The binder covers a short helix and the loops around it on phosphoglycerate mutase-like protein 1, from flowering plants (Mesangiospermae). This surface mixes exposed hydrophobic side chains with polar and acidic ones.

The target, possibly one domain of the protein: MDGTSGSSLYPLHRCKTIHLVRHAQGIHNVEGEKNYKVYMSPEYFDAHLTPLGWEQVDNLRKHVRTSGLLKKIDLVISSPLLRTLQTAVGVFGGDGYSDNKMDALPLMVANAGNSGRSAISSLNSPPIMAVELCREHLGVHPCDKRRSISDYQFLFPAVDFSAIESDEDVLWKADVRETKEELVARGLNFFNWLALK

The starting binder, a 116-residue nanobody: QVQLQESGGGLVQAGGSLRLSCAASGNISGIKLMGWYRQAPGKEREFVAGIKDVDTIYADSVKGRFTISRDNAKNTVYLQMNSLKPEDTAVYYCAAFRLRSPLVYWGQGTQVTVSS

Every structure and outcome here is computed, with effects on binding judged from predicted complexes rather than measured. Numbering is sequential along each chain, not by an antibody scheme. Mutations are always in the binder, and each mutant is built on the best design so far, the incumbent.

L33I changes a CDR1 leucine that lies against S150, Q153 and F154 on the target's helix. Predicted affinity goes down. Isoleucine still reaches S150 and F154 but loses Q153, perhaps because branching closer to the backbone suits this spot less well. Leucine stays.

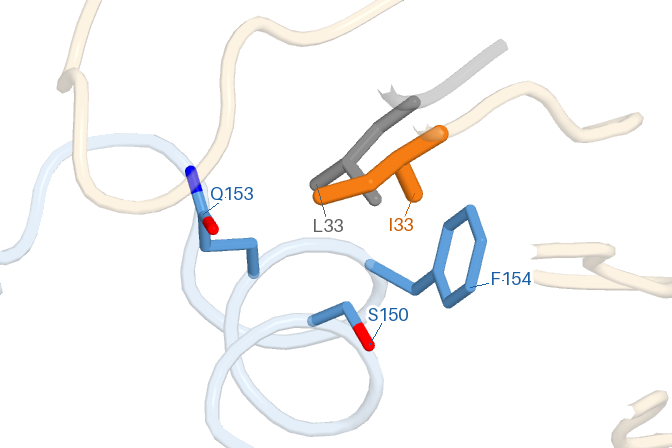
L33I beside target S150, Q153 and F154, with the old side chain gray, the new one orange and the target's residues blue. The close-ups each come from a single predicted structure, whose polar contacts are dashed; a bond that most other predictions lack is treated as absent in the text.

L99N replaces a CDR3 leucine that rests on target S150 and D167. Next to the incumbent, this variant is predicted to bind better. Asparagine only grazes Q153, but its neighbor R100 gains hydrogen bonds to the backbone of target F161 and E165, and binder F97 now touches Q153, while binder S101 loses its backbone bond to Q153. Removing a greasy side chain from polar surroundings may let the loop settle. L99N is carried forward.

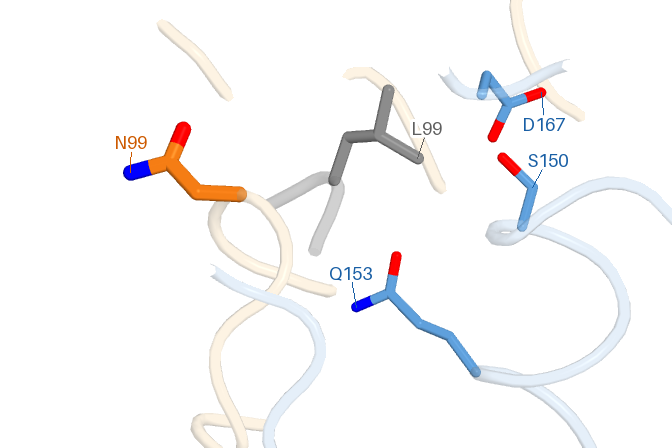
L99N with target S150, Q153 and D167.

R100G removes a CDR3 side chain that lies along target I149, Q153 and F161 and hydrogen-bonds to the backbone of E165. If we introduce it, we expect looser binding. Glycine keeps the backbone pairing with F161 and S162, but the side-chain contacts go, as does binder F47's contact with target L155. The lost packing is a plausible cost in this design.

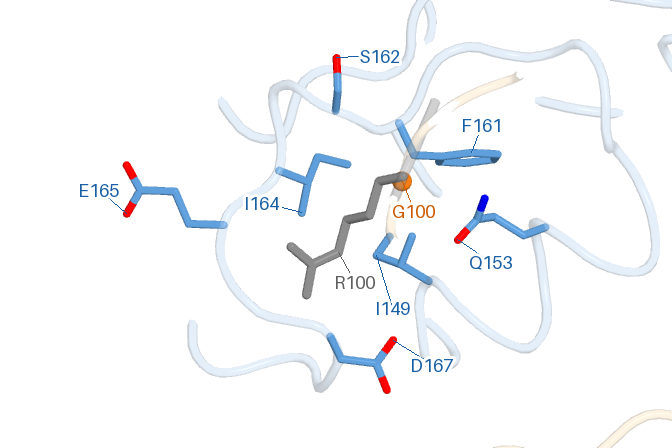
R100G with target I149, Q153, F161, S162 and E165.

G50A adds a methyl group in CDR2, where glycine just brushes target F154. Predicted affinity falls sharply. The complex can no longer be modelled with confidence, so there are no new contacts to read. The likely explanation is that F154 needs the space glycine leaves open.

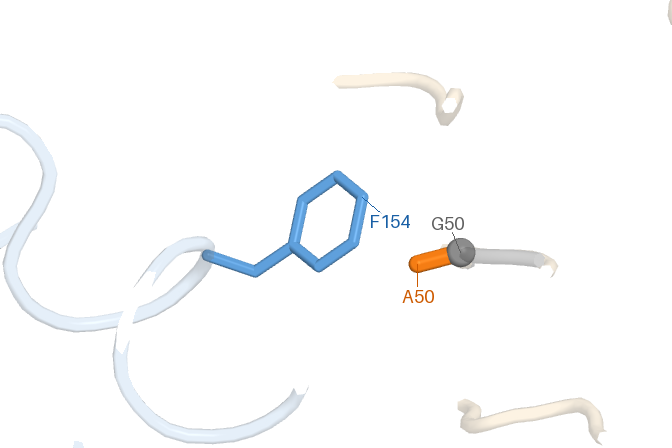
G50A with target F154.

R100Y puts an aromatic ring in place of the arginine that spans target I149, Q153 and F161. Against the incumbent, the variant is predicted to bind worse. Tyrosine keeps I149, F161 and the backbone pairing, and adds a hydrogen bond to D167. It loses the bond to E165's backbone, and F47 again leaves L155. Arginine's flexibility and positive charge may suit this acidic loop better.

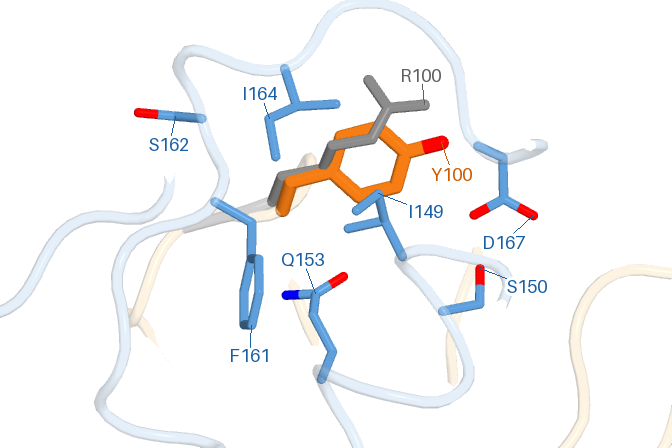
R100Y with target I149, F161, S162 and D167.

P102D replaces a CDR3 proline seated on target A158 and D160. With this mutation, we expect much looser binding. Aspartate retains only A158. It probably suffers from bringing a negative charge near D160, and from giving up the ring that stiffens the binder's loop.

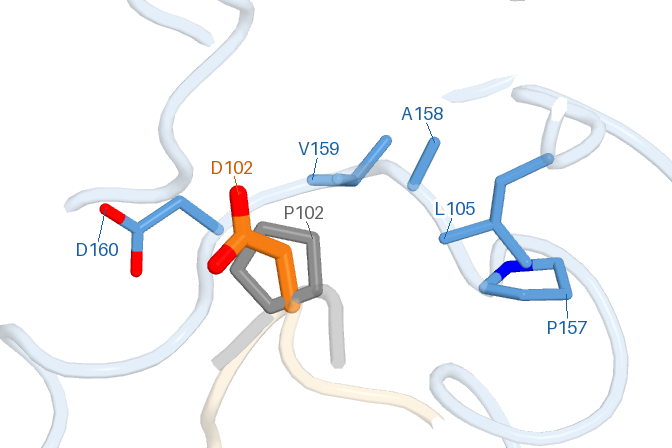
P102D with target P157, A158, V159 and D160.

S101Q lengthens a CDR3 residue that makes only glancing contact with target Q153 and D160. Predicted affinity goes up. The backbone at 101 regains its hydrogen bond to Q153, but serine also makes that bond in several losing mutants, so the contacts do not fully explain the gain. S101Q joins L99N in the incumbent.

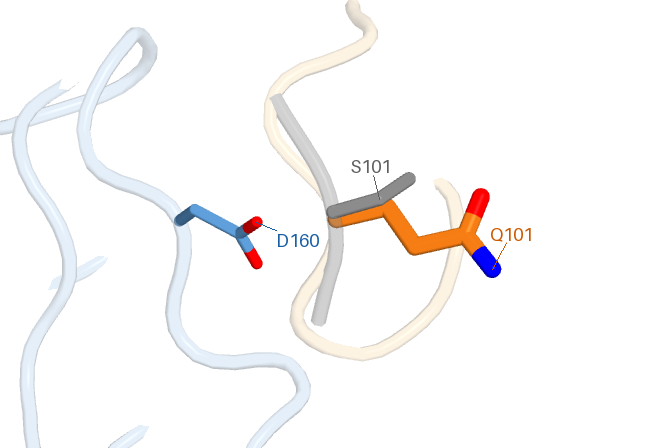
S101Q with target D160.

F97R and V104G together alter two hydrophobic CDR3 residues, the first lying on target Q153 and F154, the second on L105. Next to the incumbent, the double mutant is predicted to bind far worse. No reliable binding arrangement emerges. Burying a charge beside F154 and removing the cover on L105 could each do harm, and this pair cannot separate them.

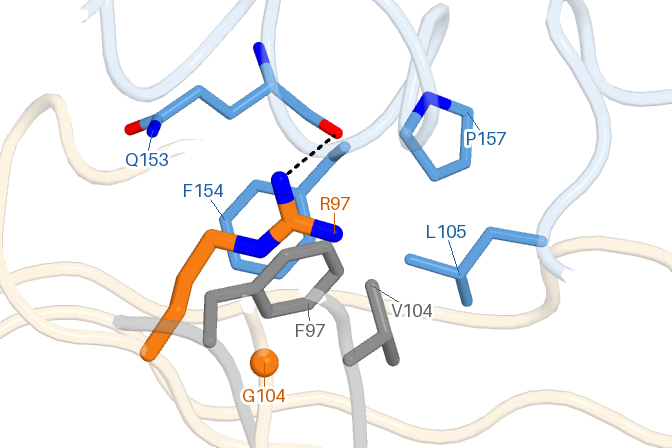
F97R and V104G with target L105, Q153, F154 and P157.

F97Q alone exchanges the ring on target Q153 and F154 for a neutral, polar side chain. Introducing it, we expect much looser binding. Glutamine merely skims Q153, F154 and P157, and binder R100 loses its contact with target I149. Position 97 appears to need hydrophobic bulk, since even an uncharged polar replacement fares badly.

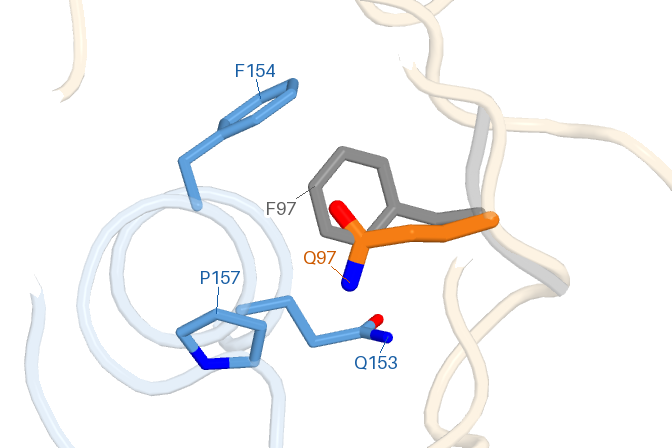
F97Q with target Q153, F154 and P157.

I57L is paired with R100G. The CDR2 isoleucine sits on target D151 and F154, while the arginine now lies on I149, F161 and E165 and bonds to the backbone of I164 and E165. Predicted affinity is about level. Leucine keeps both of isoleucine's partners, glycine keeps the backbone bonds to Q153, F161 and S162, and binder F97 picks up target P157. Either I57L offsets a loss or the arginine matters less in this incumbent. Neither mutation is retained.

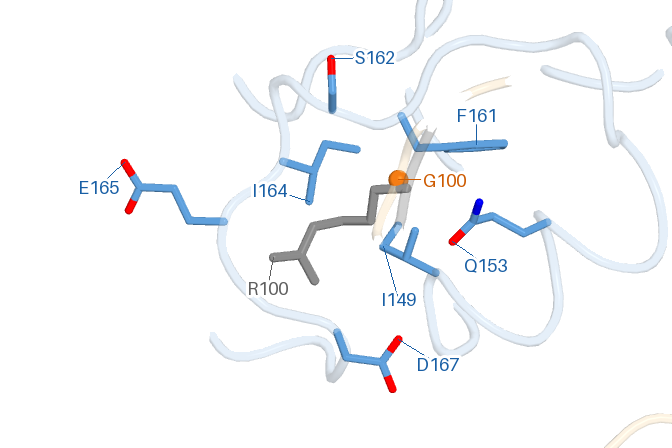
R100G, from the mutant that also carries I57L, with target I149, Q153, F161, S162 and E165.

I57L next accompanies F97M, changing both the isoleucine on target D151 and F154 and the phenylalanine on Q153 and F154. Compared with the incumbent, this variant is predicted to bind about equally well. Both new side chains keep the same partners. Methionine's contrast with glutamine suggests that 97 needs to be hydrophobic but not necessarily aromatic. The incumbent stands.

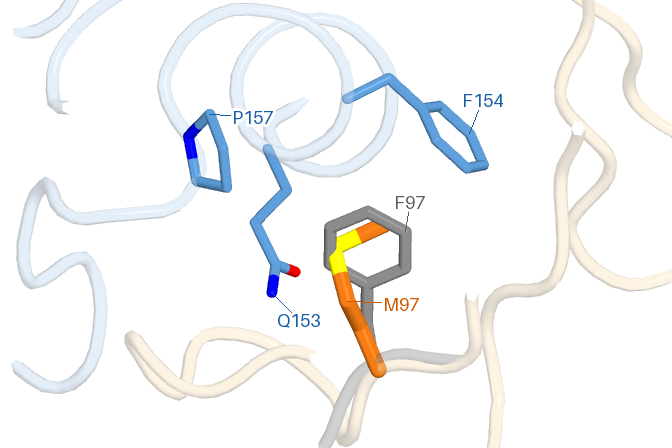
F97M, from the mutant that also carries I57L, with target Q153, F154 and P157.

R100G returns on its own, removing the side chain from target I149, F161 and E165, this time with Q101 next door. If we introduce it here, we expect roughly steady binding. The backbone bonds to Q153, F161 and S162 survive and seem sufficient, so I57L is not needed to explain the earlier tie. Q101 may steady the loop, and F47 now keeps its contact with L155. With no gain, arginine stays.

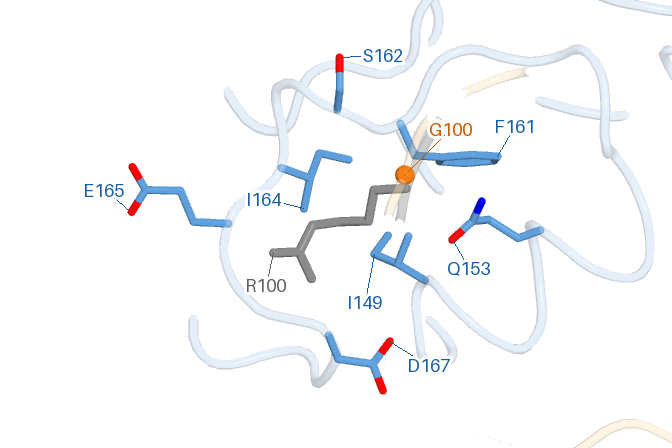
R100G with target I149, Q153, F161, S162 and E165.

I57L and V104M combine a change at the isoleucine on target D151 and F154 with one at the valine on L105. Predicted affinity rises. Leucine keeps the same partners, while methionine reaches P157 as well as L105. Binder F97 shifts from Q153 to P157, and framework E44 trades packing on target A119 for A110 and a hydrogen bond to S118. Fuller coverage of the hydrophobic patch by methionine is a plausible cause, but V104M is never tested alone, so the gain belongs to the pair. Both are carried forward.

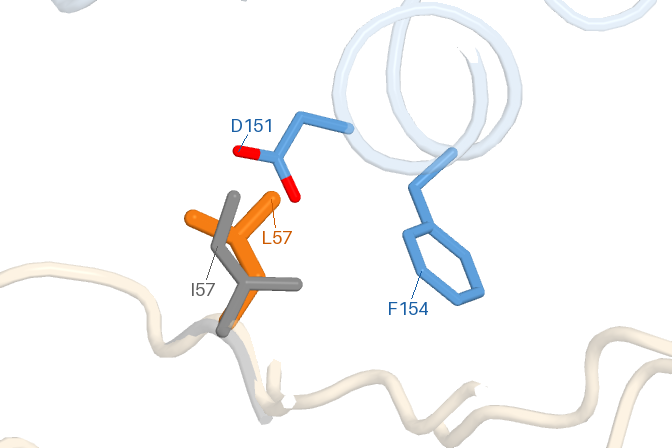
I57L, from the mutant that also carries V104M, with target D151 and F154.

L57Y enlarges the leucine now resting on target D151 and F154. Next to the incumbent, the variant is predicted to bind about as well. Tyrosine keeps those contacts, adds S150 and hydrogen-bonds to S148. The position evidently has room for a ring, though the extra contacts bring no clear benefit. Leucine remains.

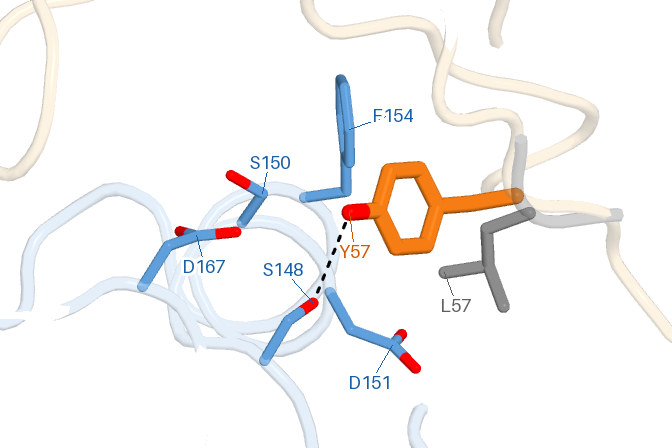
L57Y with target S148, S150, D151 and F154.

S29F and F97M change a CDR1 serine with no stable target contact and the phenylalanine on target F154 and P157. With both introduced, we expect little change in binding. F29 also stays off the target, and M97 lies on Q153 and F154. Elsewhere, binder G42 bonds to target N100 and binder R100 touches I164, but binder D55 comes near the like-charged D167. Methionine again looks an adequate substitute, and neither mutation is kept.

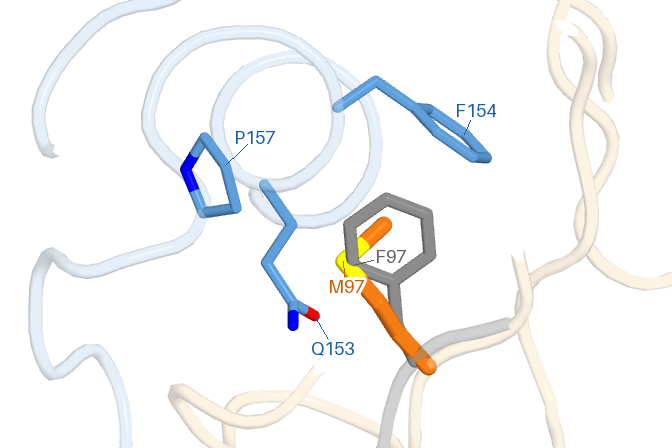
F97M, from the mutant that also carries S29F, with target Q153, F154 and P157.

S29F with R100G changes the same noncontacting serine and the arginine, which now extends over target I149, F161, E165 and S166. Predicted affinity drops. F29 finds no steady partner, and G100 holds only its backbone bonds. Binder E44 loses A110 and S118 and returns to A119, while binder F97 and L103 gain Q153 and L105 respectively. Losing arginine is the likelier cause, given where it sits, but S29F cannot be ruled out.

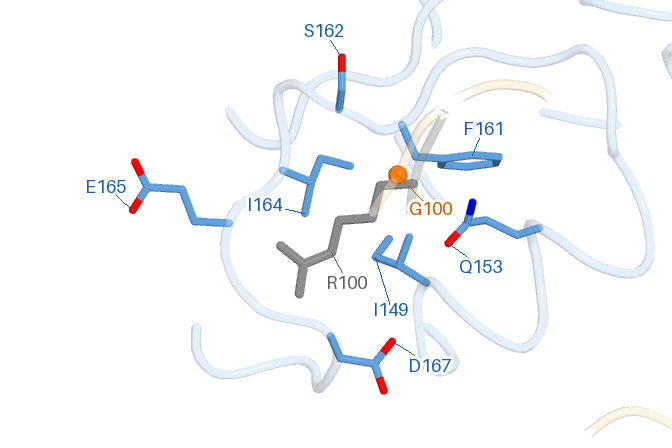
R100G, from the mutant that also carries S29F, with target I149, Q153, F161, S162 and E165.

R98T replaces a CDR3 arginine whose contact is a backbone hydrogen bond to target Q153. Against the incumbent, the variant is predicted to bind worse. Threonine makes no lasting contact, binder R100 leaves I149, and E44 again loses A110 and its bond to S118. Since the lost Q153 bond comes from the backbone, the branched side chain probably acts by changing the loop's shape.

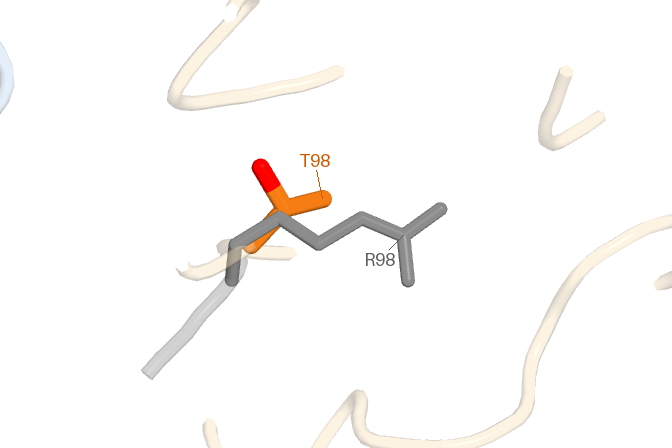
R98T, with no target residue close enough to be drawn.

The best design overall carries I57L, L99N, S101Q and V104M. It is predicted to bind far better than the starting nanobody, and its interface is modelled with confidence.

Its sequence: QVQLQESGGGLVQAGGSLRLSCAASGNISGIKLMGWYRQAPGKEREFVAGIKDVDTLYADSVKGRFTISRDNAKNTVYLQMNSLKPEDTAVYYCAAFRNRQPLMYWGQGTQVTVSS

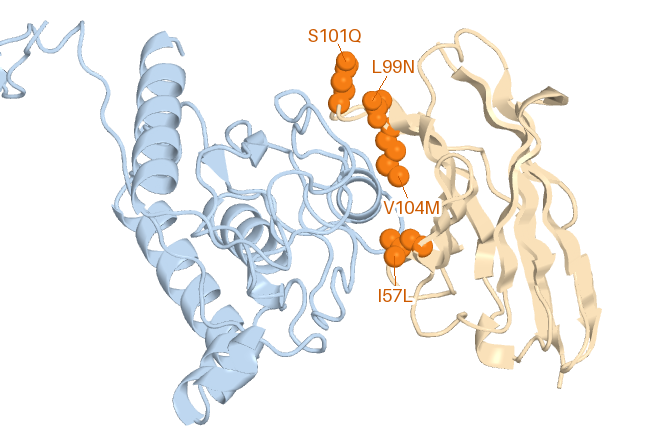
The whole final complex, with the target pale blue, the binder pale orange and the side chains that differ from the start as orange spheres.

The predictions favor a hydrophobic enclosure around target F154, formed by binder L33, F47, L57 and F97, with glycine at 50 leaving room. Position 97 needs a large nonpolar side chain, phenylalanine or apparently methionine, while 57 accepts isoleucine, leucine or tyrosine. Methionine at 104, covering target L105 and P157, is favored in combination with L57.

They also favor a CDR3 whose backbone bonds to target Q153 and pairs with F161 and S162, with arginine at 98, asparagine at 99, glutamine at 101 and proline at 102. Arginine is the safest choice at 100, although it is dispensable in one background. Binder K52's salt bridge to target D167 and the framework contacts of Y37, E44 and D60 appear in both the starting and final designs, but none is tested by mutation.

The changes to avoid most are added bulk at 50, a polar residue at 97 and aspartate at 102 beside target D160. Isoleucine at 33, threonine at 98 and tyrosine at 100 carry smaller predicted costs.